Our target is an MxaD family protein from Gammaproteobacteria.

Here is its sequence: MKKIRIEKQIKCSADSLWELFADVTRSDWVPFANEIVLENNVRTFKMDGVGEIKEKIIEKDQANKSLTYSVIKSPAPLNHHLAKVTVLEDNNFSKLVWTSEVEPDEFEKLISDGMKSSIEMIKKILE

And here is the starting nanobody, with both chains numbered sequentially: QVQLVESGGGVVQPGRSLRLSCAASGSISGLHVPGWYRQAPGKQRELVASILTDDGKINYADSVKGRFTISRDNSKNTMYLQMNSLKPEDTAVYYCYAVLEYRLSEGFTKYHFYWGQGTQVTVSS

A model of the two together, with the target as the first chain:
């Protein structure tokens, strides 16, 4: 198992950043993704080049501005994936704390690169 | 365009050996062929063996350790899986896959996944 942790300042209010993640069907910040469809706490979308992905929404905590989710189906044959996004206040800006657990270890770079690419898109939208 | 061709599957008796091959067409910058997966009927795909691209570390599923050996021949752009002491539990379709990574401007990395057609391995008495 590999564990990934990314911490980044986003130059927007914590409420704006949280609103982006709290809308679990919002796809404009996910590079290469099509429209996200939510059914029974599972969001489904396709990513260009990758294929169909299903993610289960495990917990959405409005008070603490955190979202926990897991990839349960993907073209990358994951044995395990668990991710958590937490939005913190950072003066007048926000701090994104994004963690993932990945098995098998060979997919660490794929997951980490996807998280980093998403952060770049989030910055373009909110900053 | 990337194409993957698996070969070497067949029907064998328990205790025998097979050698699978995965040949990738083209030498494309950013192409990785990490290893082998298998899928038995009604089961999920599982990792069999891999070679990590960044450090060359080899990983095996516990069920195949000591019996299977993964190797790569870069001169032929081919990855191999030597399967010794085969058991009925090894019966599955064996797949290789490739990941094409290419970097875009502004820190974006795009991935494409390519799977082969698979080669059937059947181990039965």

Every complex we look at is a computer model, so structures and binding outcomes alike are predictions rather than measurements.

## Variant 1: three CDR3 positions

We begin with Y97D/L104P/Y111N, and the predicted verdict is a large loss. In the starting design, binder Tyr97 hydrogen-bonds to target Glu106 and rests against target Phe107, while binder Leu104 lies against target Phe32. Binder Tyr111 hydrogen-bonds to the target's Lys109 and Asp113 and also touches its Leu110.

The variant has no reliable docked position, so we have no new contacts to read. Removing two aromatic rings, putting an acid near a glutamate and stiffening the loop with proline could all contribute.

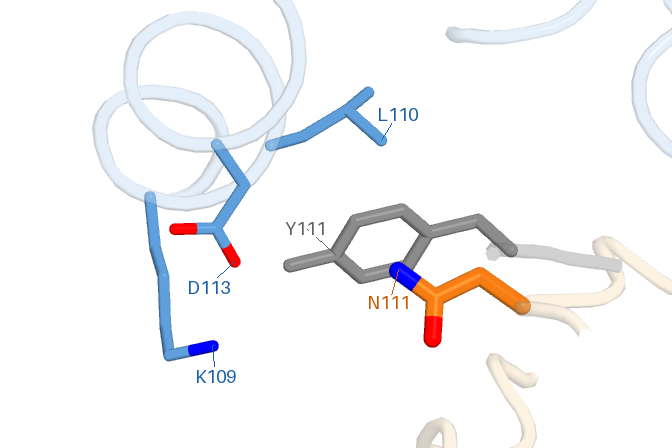
Y111N, laid onto the earlier design's pose beside target Lys109, Leu110 and Asp113, with the old side chain gray, the new one orange and target residues blue. Each close-up shows one of several predicted models, with close polar atoms joined by dashes; only those that persist from model to model count as bonds in the text.

## Variant 2: binder position 106

The status of E106K is that predicted affinity stays about level with the current lead, still our starting design. The binder's own Glu106, in CDR3, forms a salt bridge with target Lys124. Lysine gives that up and only grazes target Glu120. Since reversing the charge changes so little, that bridge is probably dispensable.

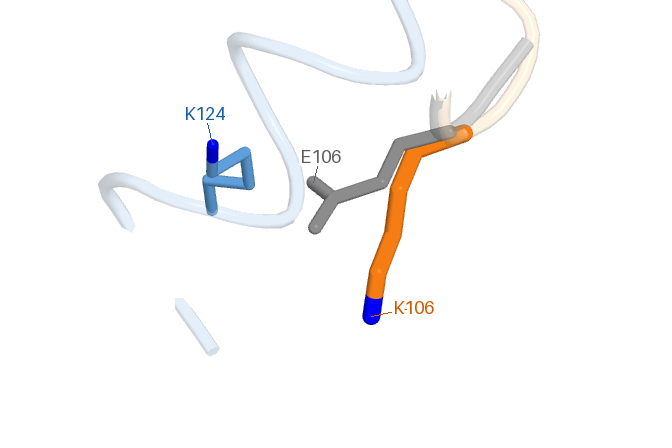
E106K, shown with target Lys124.

## Variant 3: binder position 111

Honestly, Y111R looks like a big step backward in predicted binding. Arginine might seem a natural partner for target Asp113, yet the model cannot place this nanobody with confidence. This single mutation isolates Tyr111. I infer that its combination of a flat ring and a hydroxyl suits the target helix around Leu110 and Asp113 in a way a flexible, charged chain does not. We keep the tyrosine.

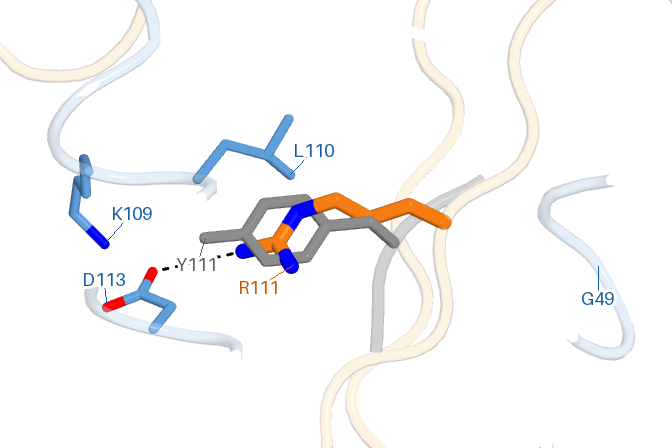
Y111R, shown with target Gly49, Lys109, Leu110 and Asp113.

## Variant 4: binder position 108

For F108Y, the computed verdict is neutral. In CDR3, the tyrosine touches the same target residues as the phenylalanine: Pro31, Ser117, Glu120 and Met121. Nearby, binder Phe113 picks up a contact with target Pro75. There seems to be room for the hydroxyl but no evident reward, so the current lead stays.

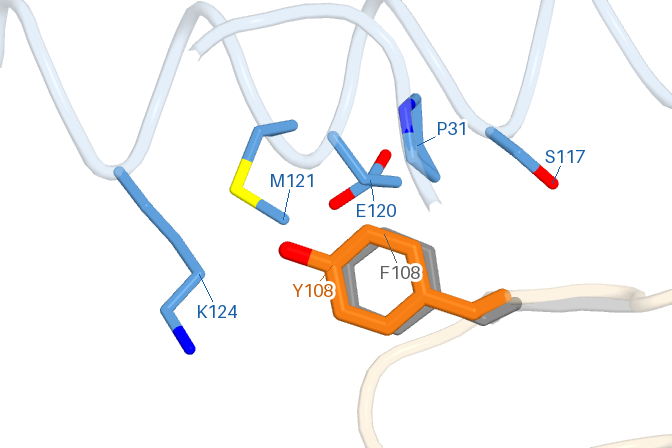
F108Y, shown with target Pro31, Ser117, Glu120, Met121 and Lys124.

## Variant 5: positions 108 and 111

With F108L/Y111R, predicted affinity falls below the current lead. The binder gives up the ring by target Pro31 and Met121 along with the ring by target Leu110, and no dependable pose emerges. Y111R is damaging by itself, so this tells us little about leucine at 108.

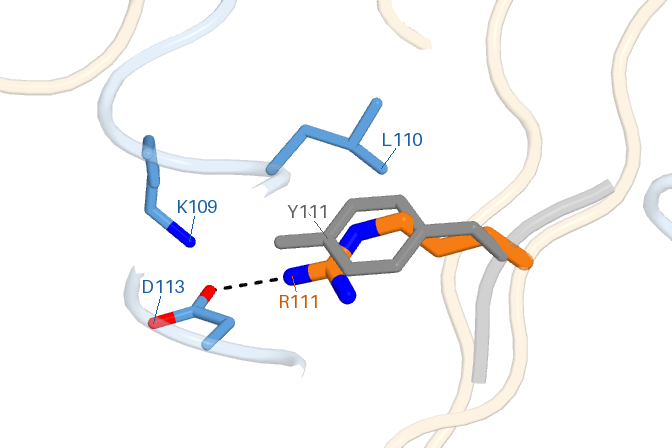
Y111R in the double mutant, shown with target Lys109, Leu110 and Asp113.

## Variant 6: positions 97 and 108

Frankly, Y97R/F108L looks like a major setback for modelled binding. Arginine could in principle pair with target Glu106, but it sacrifices the ring that meets target Phe107, and the docking is again uncertain. Both variants that replace binder Tyr97 fare badly, which hints that it matters, although each carries other mutations.

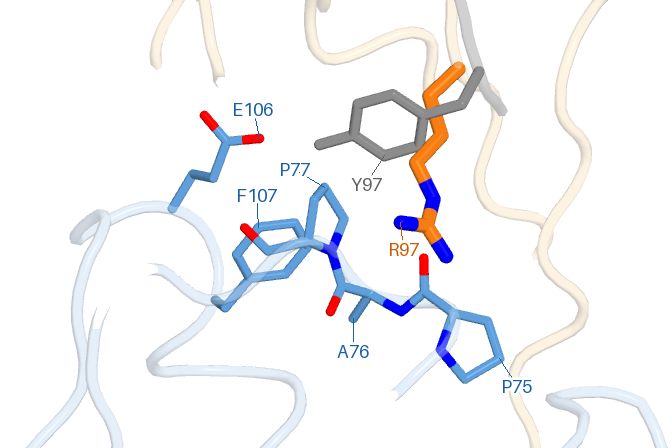
Y97R, laid onto the earlier design's pose beside target Pro75, Ala76, Pro77, Glu106 and Phe107.

## Variant 7: an amide in CDR2

For L52N, the predicted verdict is little change. Binder Leu52 leans against target Glu106, whereas asparagine makes no lasting contact with the target. That contact apparently contributes little, and the current lead is unchanged.

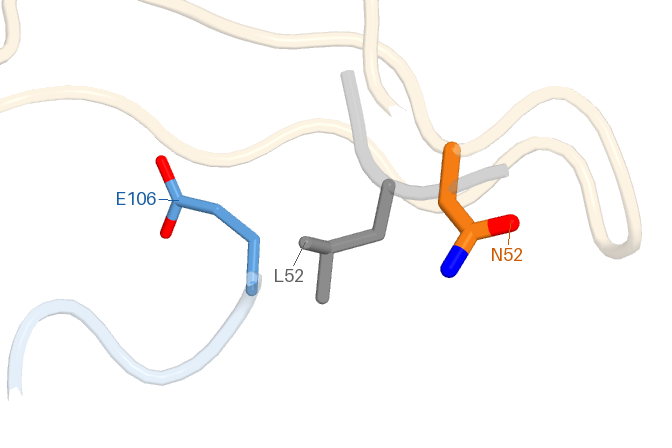
L52N, shown with target Glu106.

## Variant 8: a branched side chain in CDR2

L52I leaves expected affinity roughly where the current lead has it. Isoleucine keeps the contact with target Glu106 and extends it to target Asp105. So neither less nor more contact here makes much difference, perhaps because these acidic neighbours offer little hydrophobic surface. Leu52 stays.

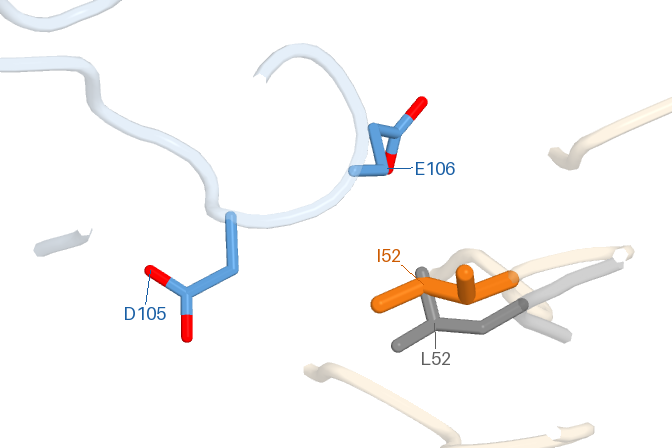
L52I, shown with target Asp105 and Glu106.

## Variant 9: binder position 101

Honestly, E101R looks like an improvement in predicted binding. This CDR3 position faces opposite charges on the target, Lys109 and Asp113. Glutamate bridges to the lysine and sits close to the aspartate. Arginine reverses that arrangement, bridging to Asp113 while lying along Lys109 despite their like charges.

Binder Thr109 also gains contact with target Asp113, and binder Tyr111 loses its hydrogen bond to target Lys109. Plausibly, arginine's long chain adds useful packing while its tip satisfies the acid. This variant becomes the current lead.

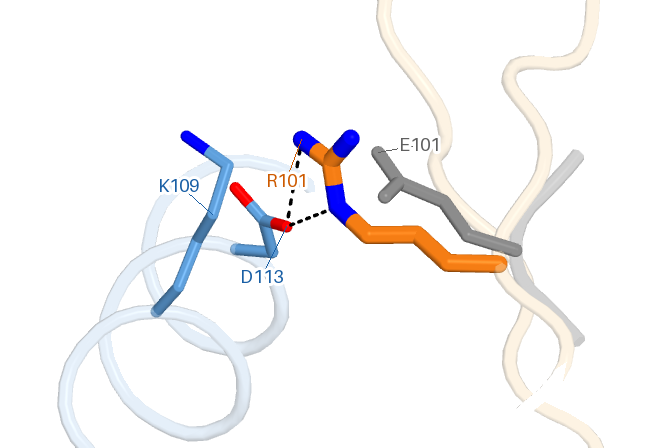
E101R, shown with target Lys109 and Asp113.

## Variant 10: positions 109 and 111

Next is T109D/Y111I, and the computed verdict is a heavy loss. In the current lead, binder Thr109 touches target Asp113 and makes a backbone hydrogen bond to target Ser117. Binder Tyr111 covers target Leu110 and hydrogen-bonds to Asp113.

The variant finds no trustworthy pose. Aspartate would put a negative charge beside Asp113, and isoleucine has no side-chain hydrogen bond to offer, so either mutation could be responsible.

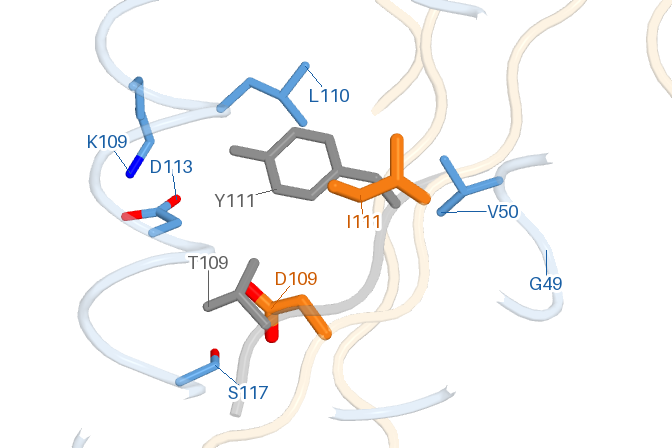
Y111I and T109D, shown with target Gly49, Val50, Lys109, Leu110, Asp113 and Ser117.

## Variant 11: positions 108 and 113

With F108I/F113L, predicted affinity rises above the current lead. Binder Ile108 keeps target Ser117 and Glu120, lets go of Pro31, Met121 and Lys124, and reaches Phe32. Binder Leu113 preserves the backbone-to-backbone hydrogen bond with target Gly49 and the contact with Ala76, while trading Val50, Phe107 and Leu110 for Pro75.

In the binder's framework, Trp115 gains a hydrogen bond to the backbone of target Pro75. Smaller side chains may let CDR3 settle more comfortably, though we cannot divide the credit. Both mutations go forward.

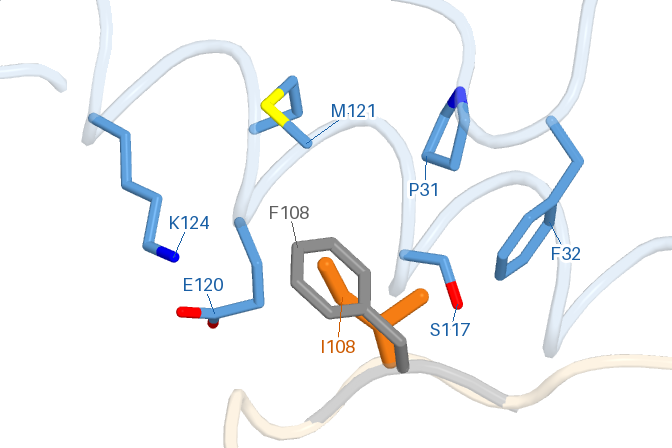
F108I, shown with target Pro31, Phe32, Ser117, Glu120, Met121 and Lys124.

## Variant 12: a proline in CDR1

To be candid, P34N looks like a step forward in modelled binding. Binder Pro34 only brushes target Glu106, and asparagine has no persistent target contact, so direct contacts don't explain the result. Binder His32 does come to rest against target Lys109, suggesting that removing proline lets CDR1 adjust. We carry Asn34 forward.

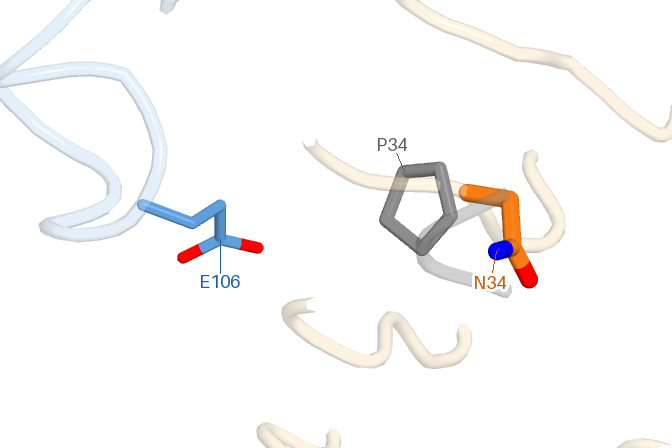
P34N, shown with target Glu106.

## Variant 13: a mutation in each CDR

For S29T/K57R/V99L, the predicted verdict is a gain. Binder position 29 stays clear of the target either way. Arg57 comes near target Lys2, a like charge with no obvious benefit. Binder Val99 scarcely reaches target Phe107, while the longer leucine sits against it.

Elsewhere, binder Asp54 gains a salt bridge to target Lys109, binder Arg101 again bridges to Asp113, and binder Gly107 gains a backbone hydrogen bond to Ser117. The binder's Glu106 loses contact with target Lys124. Closer hydrophobic contact at 99 is an appealing explanation, but nothing isolates it. All three mutations join the current lead.

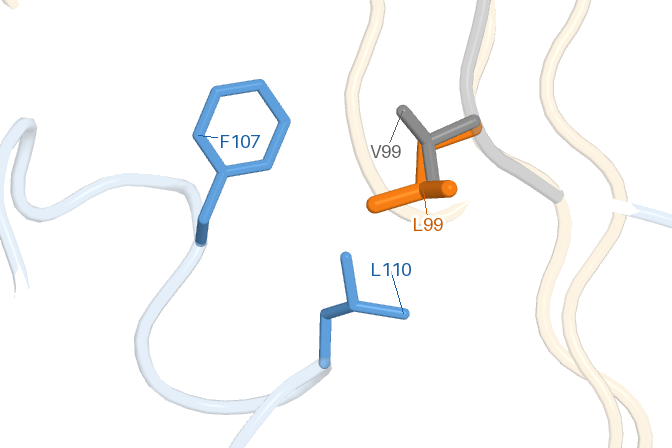
V99L, shown with target Phe107 and Leu110.

## Variant 14: positions 104, 107 and 113

With L104V/G107R/L113Y, expected affinity drops far below the current lead. Binder Val104 still touches target Phe32. Arg107 meets target Glu120 but lacks glycine's backbone hydrogen bond to Ser117. Tyr113 retains target Gly49 and Pro75 and exchanges Ala76 for Val50.

The losses spread: binder Leu99 leaves target Phe107, and binder Tyr111 and Trp115 lose hydrogen bonds to the backbones of target Lys109 and Pro75, respectively. Added bulk may be displacing the loop, though no single mutation can be blamed.

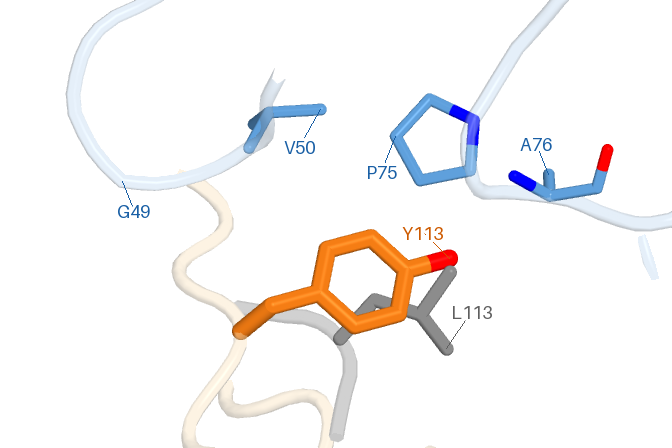
L113Y, shown with target Gly49, Val50, Pro75 and Ala76.

## Variant 15: positions 107 and 113

Honestly, G107D/L113W looks like a step backward in predicted binding. Binder Asp107 loses the backbone bond to target Ser117 and lands against Glu120, acid beside acid. Trp113 keeps leucine's contacts and adds target Val50 and Phe107, but binder Trp115 loses both its bond to target Pro75 and its contact with Pro77. A big ring may gain contacts at a neighbour's expense, although the charge clash could also account for the loss.

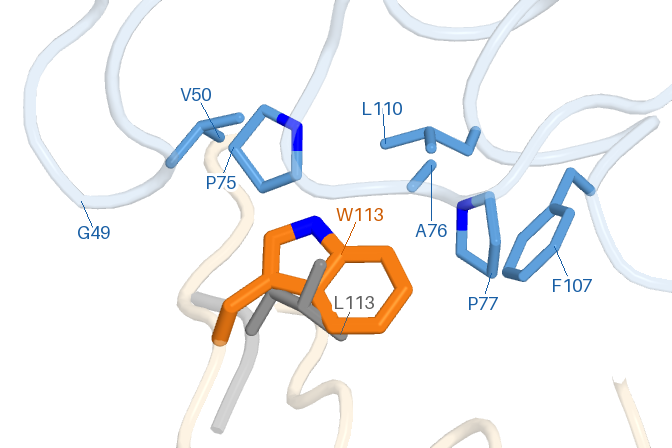
L113W, shown with target Gly49, Val50, Pro75, Ala76, Pro77, Phe107 and Leu110.

## What this target wants

The best design is variant 13, carrying S29T/P34N/K57R/V99L/E101R/F108I/F113L. It has a confidently modelled interface and is predicted to bind far better than the start.

Here is its sequence: QVQLVESGGGVVQPGRSLRLSCAASGSITGLHVNGWYRQAPGKQRELVASILTDDGRINYADSVKGRFTISRDNSKNTMYLQMNSLKPEDTAVYYCYALLRYRLSEGITKYHLYWGQGTQVTVSS

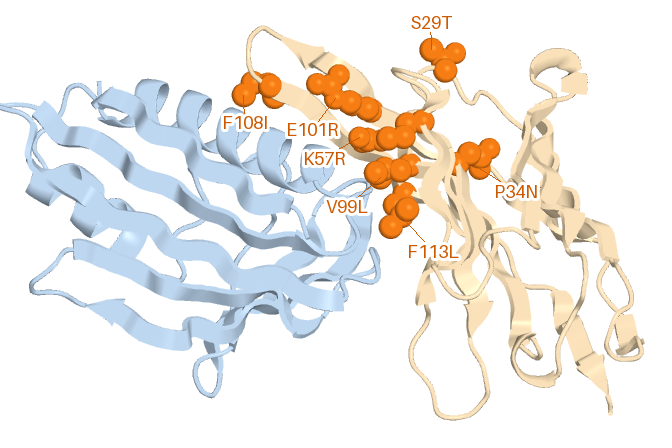
The whole final complex, with the target pale blue, the binder pale orange and side chains that differ from the start as orange spheres.

The predictions favor an interface carried mainly by CDR3. Against the target's Lys109–Asp113 stretch, they favor binder Tyr111 and Arg101, with Thr109 and Asp54 alongside. Around target Glu106 and Phe107, they favor keeping binder Tyr97, with Leu99 nearby. Medium-sized hydrophobic residues suit binder positions 104 and 108, by target Phe32, and position 113, where leucine appears to leave room for Trp115 at target Pro75 and Pro77. Binder Lys110, never varied, bridges to target Asp48.

In CDR1, the models prefer asparagine to proline at 34, while binder positions 52 and 106 tolerate the changes tried. Their firmest warning is against replacing Tyr111. More tentatively, because these mutations come in combinations, they advise against charged residues at binder positions 97 and 107, an acid at 109, and bulky rings at 113.